The target is a class I SAM-dependent methyltransferase from Burkholderiaceae.

Target sequence: MDKAEFDSFADEYLALHTKNISASGEGPAFFAEYKIRDIAEEMERRNAVPARMLDFGAGVGTSVPWVRQYLPAAQLTCADVSERSLELAKSRFADDARFVHFDGRTLPFEPGEFDLAYAMCVFHHIDHAEHVSLLRELHRVVGARGTLVIFEHNPYNPLTVRAVNTCEFDVNARLITASRMQRACRDAGFTDVQVRYRIFFPHALAALRPLEKYLTHVPLGAQYAVYATGA

Starting nanobody (VHH), numbered sequentially along the chain: EVQLVESGGGVVQPGGSLRLSCAASGFTVSKYIMSWVRQAPGKGPEWVSYIFPLLGTTSYADSVKGRFTISRDNSKNTLYLQMNSLRPEDTALYYCAKPVRRGWDEIYWLSSQGTLVTVSS

A model of the two together, with the target as the first chain:
Amino acid sequence: MDKAEFDSFADEYLALHTKNISASGEGPAFFAEYKIRDIAEEMERRNAVPARMLDFGAGVGTSVPWVRQYLPAAQLTCADVSERSLELAKSRFADDARFVHFDGRTLPFEPGEFDLAYAMCVFHHIDHAEHVSLLRELHRVVGARGTLVIFEHNPYNPLTVRAVNTCEFDVNARLITASRMQRACRDAGFTDVQVRYRIFFPHALAALRPLEKYLTHVPLGAQYAVYATGA
Amino acid sequence: EVQLVESGGGVVQPGGSLRLSCAASGFTVSKYIMSWVRQAPGKGPEWVSYIFPLLGTTSYADSVKGRFTISRDNSKNTLYLQMNSLRPEDTALYYCAKPVRRGWDEIYWLSSQGTLVTVSS
């Protein structure tokens, strides 16, 4: 893909994401930043310094600048099935992360290679029948003391359901309840599988967002995060 | 230019106290995980404490827990180590450290010359 094709693809990708999340009043940079900050804060609470991180389903690398900002001591590997998306990510972030293509089934990494792996809104694009096998791969690469973090849309929030159903880029998306994700993580071998609900207040109510830390167990947030530990 | 300048070391009797300072320039201390490291004569470096950027969570080596306190002053861009109930085994060169990344895979801890703490009668 030449530079003009890369720029056109990136612009179209960002436009579709902006359209689909406009109901919150925020752009795609906010959601990527929110998720990475959430990870960084949780690792602080655990007194953990993640050294080797994996972005599973990294796409065009929207998380990369936020990992640089909030977790600057971490080595980041971005894995995706789309070589085109990784070429775009590499063109923008070449010195900030390693970019690795995989076949969608087997991660090309050694057991325990990562301290933390995260997936930001990836699993709703994956056939539900394939979730446990991919989570077993994630379990293998993070090892016994590693952490897996999964962010997904909450199907119990009606605005989230409406936004996802109108997304042209996400036409094959199938929402996943937090309970189903927890079960899939446990079936894959993860332990201490915790759910936290996120993104309760749109931009117009941003002054209330500091209260969201008290709402993480209320199942009405626009998204949820699953935190799981390898065993 | 990123610089770290340690100060506050000296000679103190057992049971005494000292406060070490690490004045930083060229970056904002509160945006990075920051640490204190010490190296006793004839020994390798030992992590003493670190402070996280977002929540200000602190962590300590077991050997200093309860006696040392890491803190920062954002208005002065300075990291501190308050050392109480000092023991002879705390004698070491103390220095602060900042993570630095060059490329995706080169991560190291930037430090400076340090400040000497001697605990003796």

All structures and binding effects described here are computed predictions rather than measurements.

The first mutant combines T58H, at the end of CDR2, with D105T in CDR3 and is expected to reduce affinity greatly. In the starting nanobody, T58 only grazes target N47, while the backbone of D105 hydrogen-bonds to target Q75. The mutant cannot be placed reliably on the target, so its contacts offer no explanation. The starting design remains the parent sequence, on which further replacements are made.

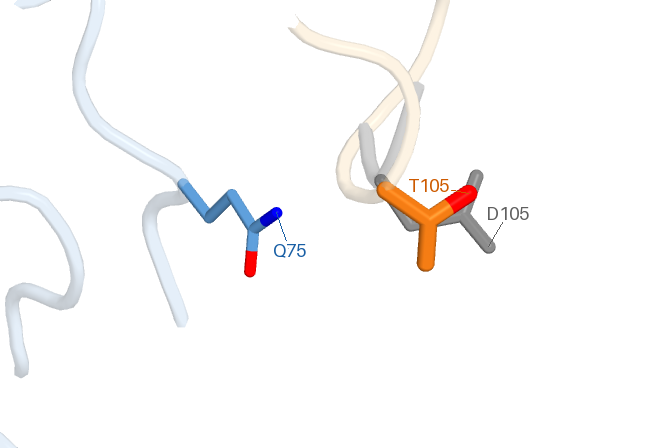
D105T beside target Q75, with the old side chain in gray, the new one in orange and the target in blue. These views use one predicted model apiece and draw its polar contacts as dashes; some don't hold up in repeat predictions, and the text doesn't count them.

For the CDR3 replacements D105N and I107V, the predicted effect is positive. N105 keeps the backbone hydrogen bond to target Q75 but sheds a negative charge. The shorter V107 rests against target A73 instead of A74 and Q75, and binder Y50 loses contact with target V49. These shifts do not clearly account for the gain, which could stem from either replacement. Both enter the parent sequence.

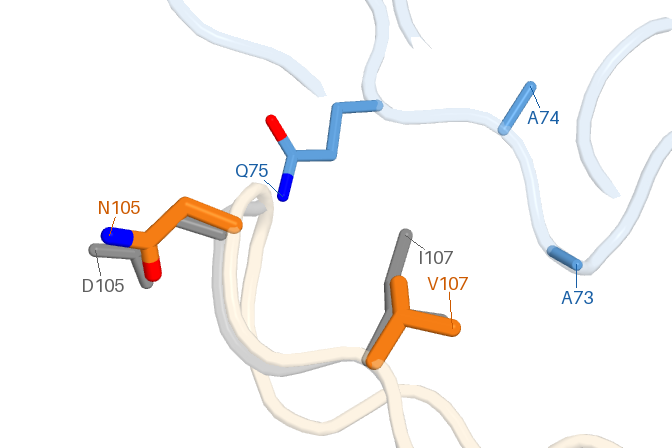
I107V and D105N with target A73, A74 and Q75.

Pairing S59R, just past CDR2, with the reversion N105D is predicted to be deleterious. S59 hydrogen-bonds to target N47, whereas R59 lies against that residue and bonds to its backbone. Position 105 retains its bond to target Q75, and binder G56 gains a backbone hydrogen bond to target E44. The added contacts do not explain the decline; the restored negative charge or the bulky arginine may be responsible. Neither is kept.

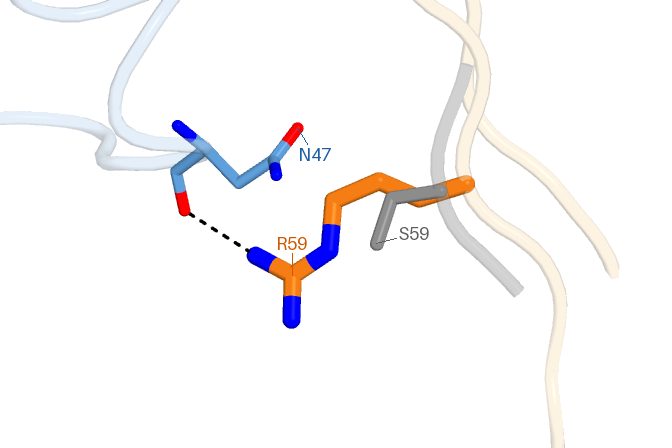
S59R next to target N47.

A mutant carrying S59N and the CDR3 replacement G103D is expected to reduce affinity. N59 preserves the hydrogen bond to target N47 and adds packing there, while D103, like the glycine before it, makes only marginal contact with target D95. Placing a carboxylate near the target's acidic D95 and D96 may be unfavorable, although its effect is not separated from that of S59N. The parent sequence is unchanged.

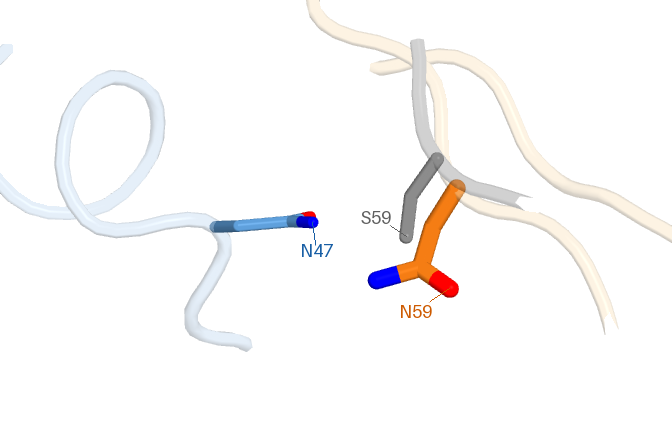
S59N next to target N47.

When S59R is combined with V100E in CDR3, the predicted effect is negative. Here R59 touches target N47 without the hydrogen bond that serine provides, and binder I33 loses contact with target V49. Neither valine nor glutamate at position 100 engages the target consistently. Every mutant so far that alters S59 falls behind, which suggests a preference for the small hydroxyl side chain, but each has a second replacement. S59 and V100 stay.

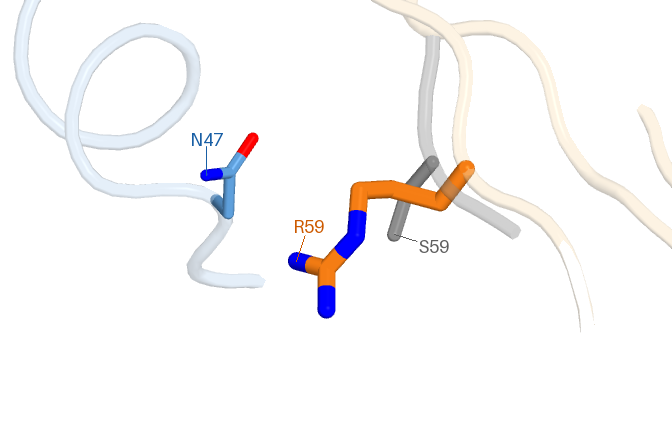
S59R with target N47.

F52K in CDR2 together with R101K in CDR3 is predicted to be strongly deleterious. In the parent sequence, the F52 ring lies across target E44, N47, A48 and V49. R101 forms a salt bridge with target D96, hydrogen-bonds to the backbone of target D95 and sits against the like-charged target R68. No dependable binding mode emerges for the mutant, which is discarded. Lysine preserves the charge at 101, but at 52 it probably substitutes poorly for a flat, nonpolar ring.

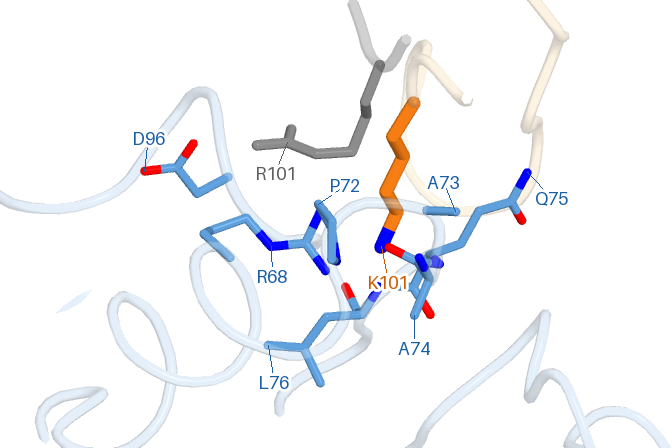
R101K overlaid on the parent pose, among target residues including R68, Q75 and D96.

Replacing the same pair with F52S and R101Y is expected to reduce affinity sharply. The mutant's position on the target is uncertain, so any explanation rests on the old contacts. Serine is presumably too small to cover the target surface around A48 and V49, and tyrosine cannot reproduce the salt bridge to target D96. The parent sequence is retained.

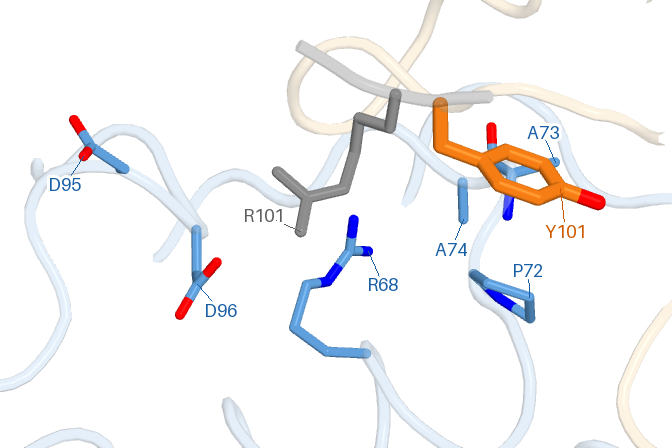
R101Y superimposed on the parent pose, with target R68, P72, A73, A74, D95 and D96.

The CDR3 replacements R101H and G103P are expected to enhance affinity. H101 gives up the salt bridge to target D96 and the bond to the D95 backbone, but it contacts D96 and both touches and hydrogen-bonds to target R68. A largely neutral histidine plausibly relieves the repulsion between two arginines. P103 settles against target D95, which glycine hardly reaches, and may also stiffen the loop. Nearby, binder N105 gains a hydrogen bond to the backbone of target L76. Binder Y50 and P99 pick up contacts with target V49 and P72, respectively, while W104 loses target A97 and R98. The individual contributions are unresolved, and both replacements join the parent sequence.

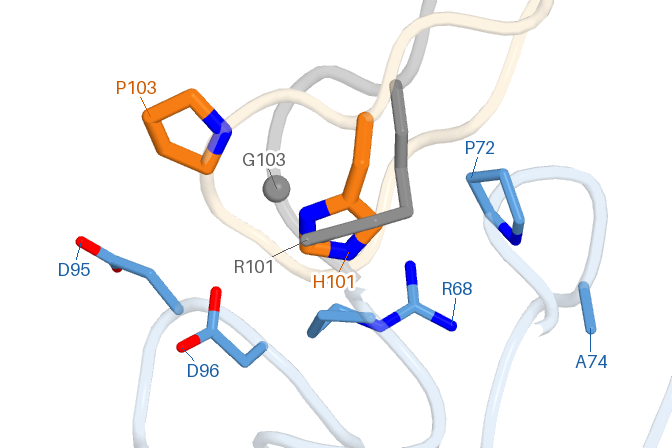
R101H and G103P with target R68, P72, A74, D95 and D96.

With Y32F in CDR1 and H101F in CDR3, the predicted effect is strongly negative. Y32 leans on target P72, whereas F32, lacking the hydroxyl, scarcely meets it. F101 contacts target R68, D95 and D96 but cannot make histidine's hydrogen bond to R68. Each replacement removes a polar group from a ring, and either loss could matter. Neither is carried forward.

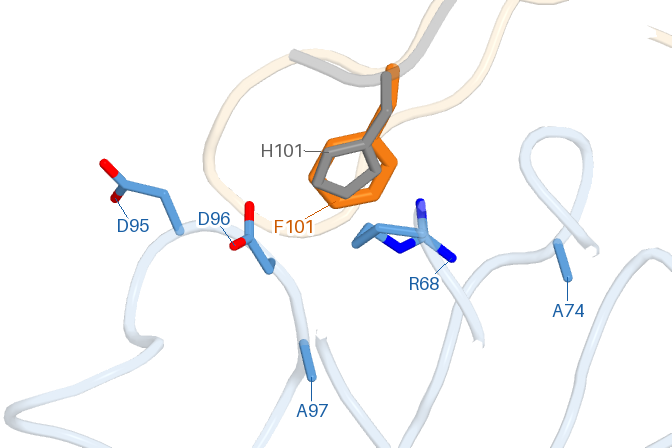
H101F among target R68, A74, D95, D96 and A97.

The mutant bearing F52S and P103R is predicted to be highly deleterious. It removes both the ring that spans target E44, N47, A48 and V49 and the proline that meets target D95, and it yields no trustworthy model of the complex. F52S has now fared badly with two different partners, which is consistent with a need for phenylalanine here. The parent sequence stands.

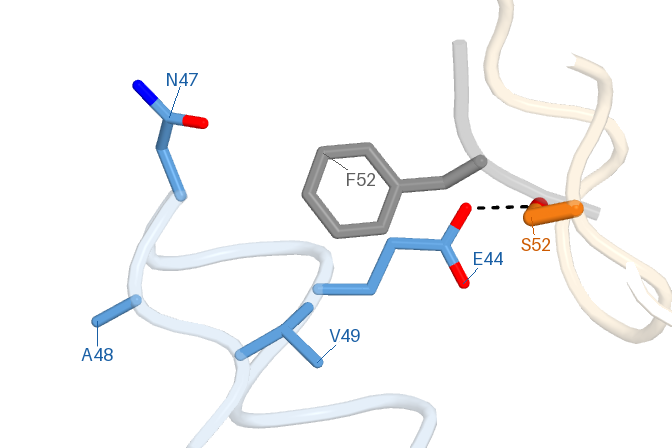
F52S facing target E44, N47, A48 and V49.

Introducing H101W and W104K into CDR3 is expected to reduce affinity. W101 still lies against target R68 and D96 but lacks the hydrogen bond to R68. K104 forms a main-chain hydrogen bond with the backbone of target D95, a residue that W104 only brushes. As with H101F, the result suggests that aromatic bulk does not replace histidine's polar contact, although W104K may contribute. The mutant is set aside.

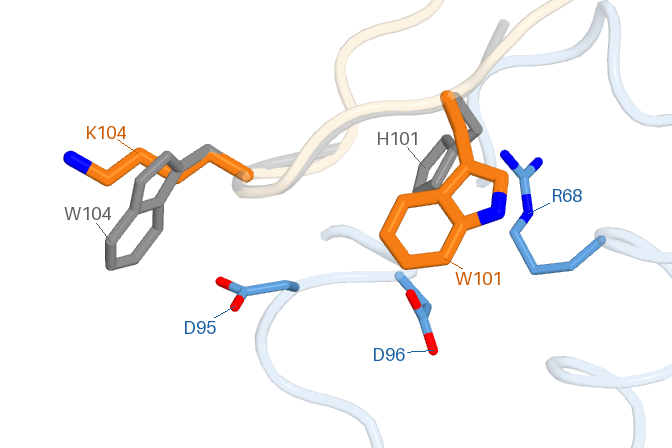
H101W and W104K with target R68, D95 and D96.

For F52L and L54N, both in CDR2, the predicted effect is large and negative. In the parent sequence, L54 nestles among the target's helical residues R37, A40, E41, E44 and Y70, with its backbone bonded to E44. The mutant has no reliable bound arrangement. Asparagine probably fits the nonpolar parts of these side chains less well, and leucine at 52 offers less flat surface than phenylalanine. F52 and L54 are kept.

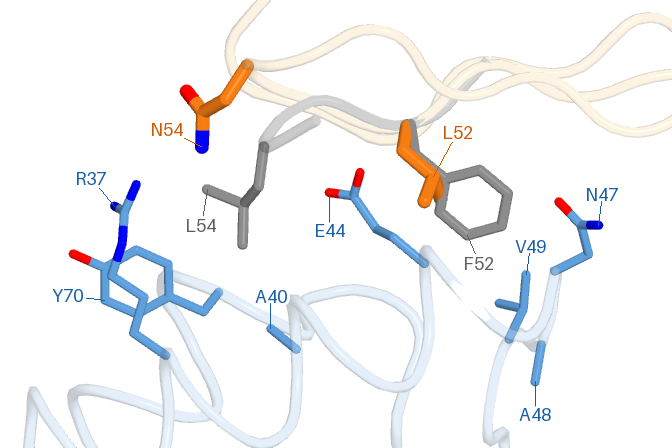
L54N and F52L overlaid on the parent pose, with target R37, A40, E44, N47, A48, V49 and Y70.

F52V combined with N105P is expected to reduce affinity substantially. In the current parent sequence, N105 contacts target Q75 and A97 and hydrogen-bonds to Q75 and to the backbones of target L76 and D95. Proline has neither a backbone NH nor a side-chain amide and would likely disrupt this network, while valine shrinks the surface at 52. These remain inferences because the mutant's placement is unresolved. Neither replacement is adopted.

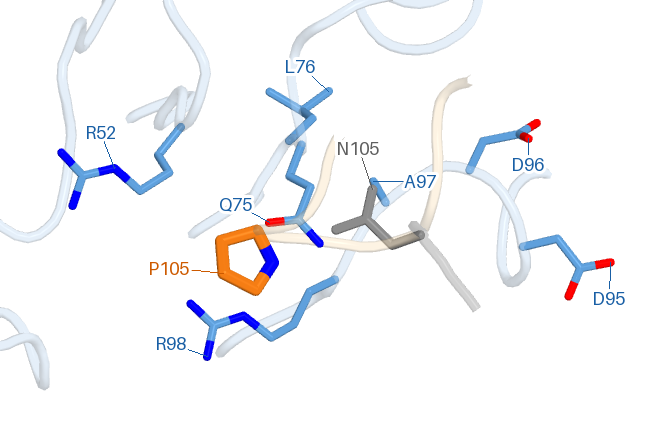
N105P superimposed on the parent pose, among target residues including Q75, L76, D95 and A97.

Together, T57K in CDR2 and P99M in CDR3 are predicted to be severely deleterious. T57 ordinarily abuts target E44, and P99 fits against the target loop at P72 and A73. Lysine might pair with E44, but it would also lie near target R45, and methionine would remove a constraint on CDR3. With no convincing model of the bound mutant, the cause stays open, and the parent sequence is unchanged.

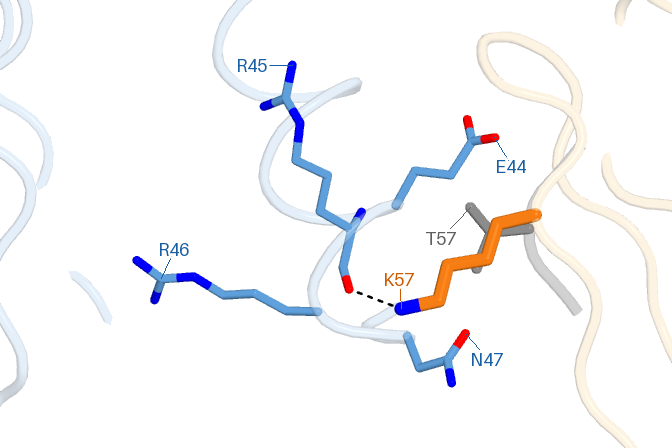
T57K near target E44, R45, R46 and N47.

The CDR2 replacements F52W and T57G are expected to reduce affinity markedly. W52 retains the phenylalanine's partners and also reaches target M43. G57 trades threonine's packing for a backbone hydrogen bond to target E44, and binder G56 gains one too. However, binder I33 loses target V49, and L54 no longer packs against target E44. The larger ring or the more flexible loop may unsettle neighboring side chains. Neither replacement is retained.

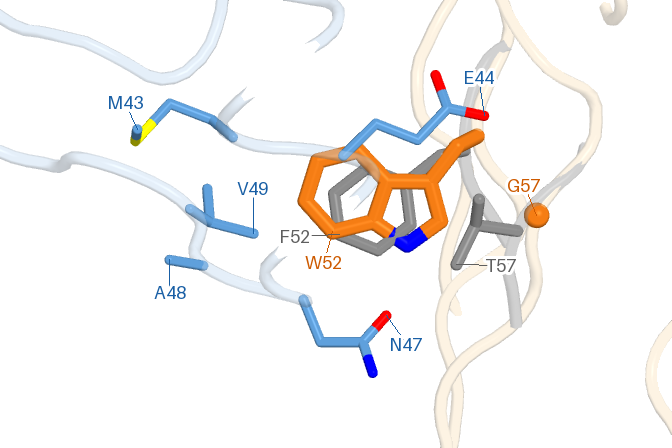
F52W and T57G with target M43, E44, N47, A48 and V49.

The best design overall carries R101H, G103P, D105N and I107V. This combination is expected to enhance affinity greatly over the starting nanobody, although its interface is modelled with only moderate confidence.

Final sequence: EVQLVESGGGVVQPGGSLRLSCAASGFTVSKYIMSWVRQAPGKGPEWVSYIFPLLGTTSYADSVKGRFTISRDNSKNTLYLQMNSLRPEDTALYYCAKPVHRPWNEVYWLSSQGTLVTVSS

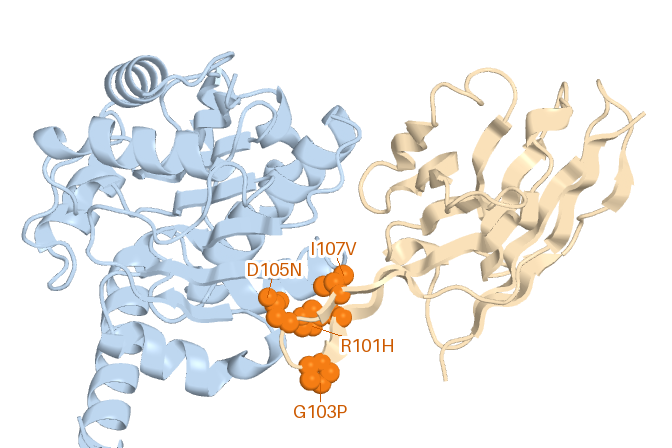
The final complex, with the target in pale blue, the binder in pale orange and side chains that differ from the start as orange spheres.

The predictions favor a binder that engages this target mainly through CDR2 and CDR3, though the paired replacements make each single-position preference an inference. In CDR2, they favor phenylalanine at 52 over target E44, N47, A48 and V49, with leucine at 54 against the adjacent helices and support from L55, T57 and a small, polar S59. In CDR3, they favor a neutral hydrogen-bonding ring at 101 beside target R68, proline at 103 against target D95, and an uncharged amide at 105 near target Q75 and L76. Binder Y32, P99 and V107 cover the target loop at P72 and A73. The predictions disfavor smaller, larger or charged residues at 52, rings at 101 that forgo the bond to R68, and acidic residues at 103 or 105. They also caution against adding contacts at the expense of existing packing.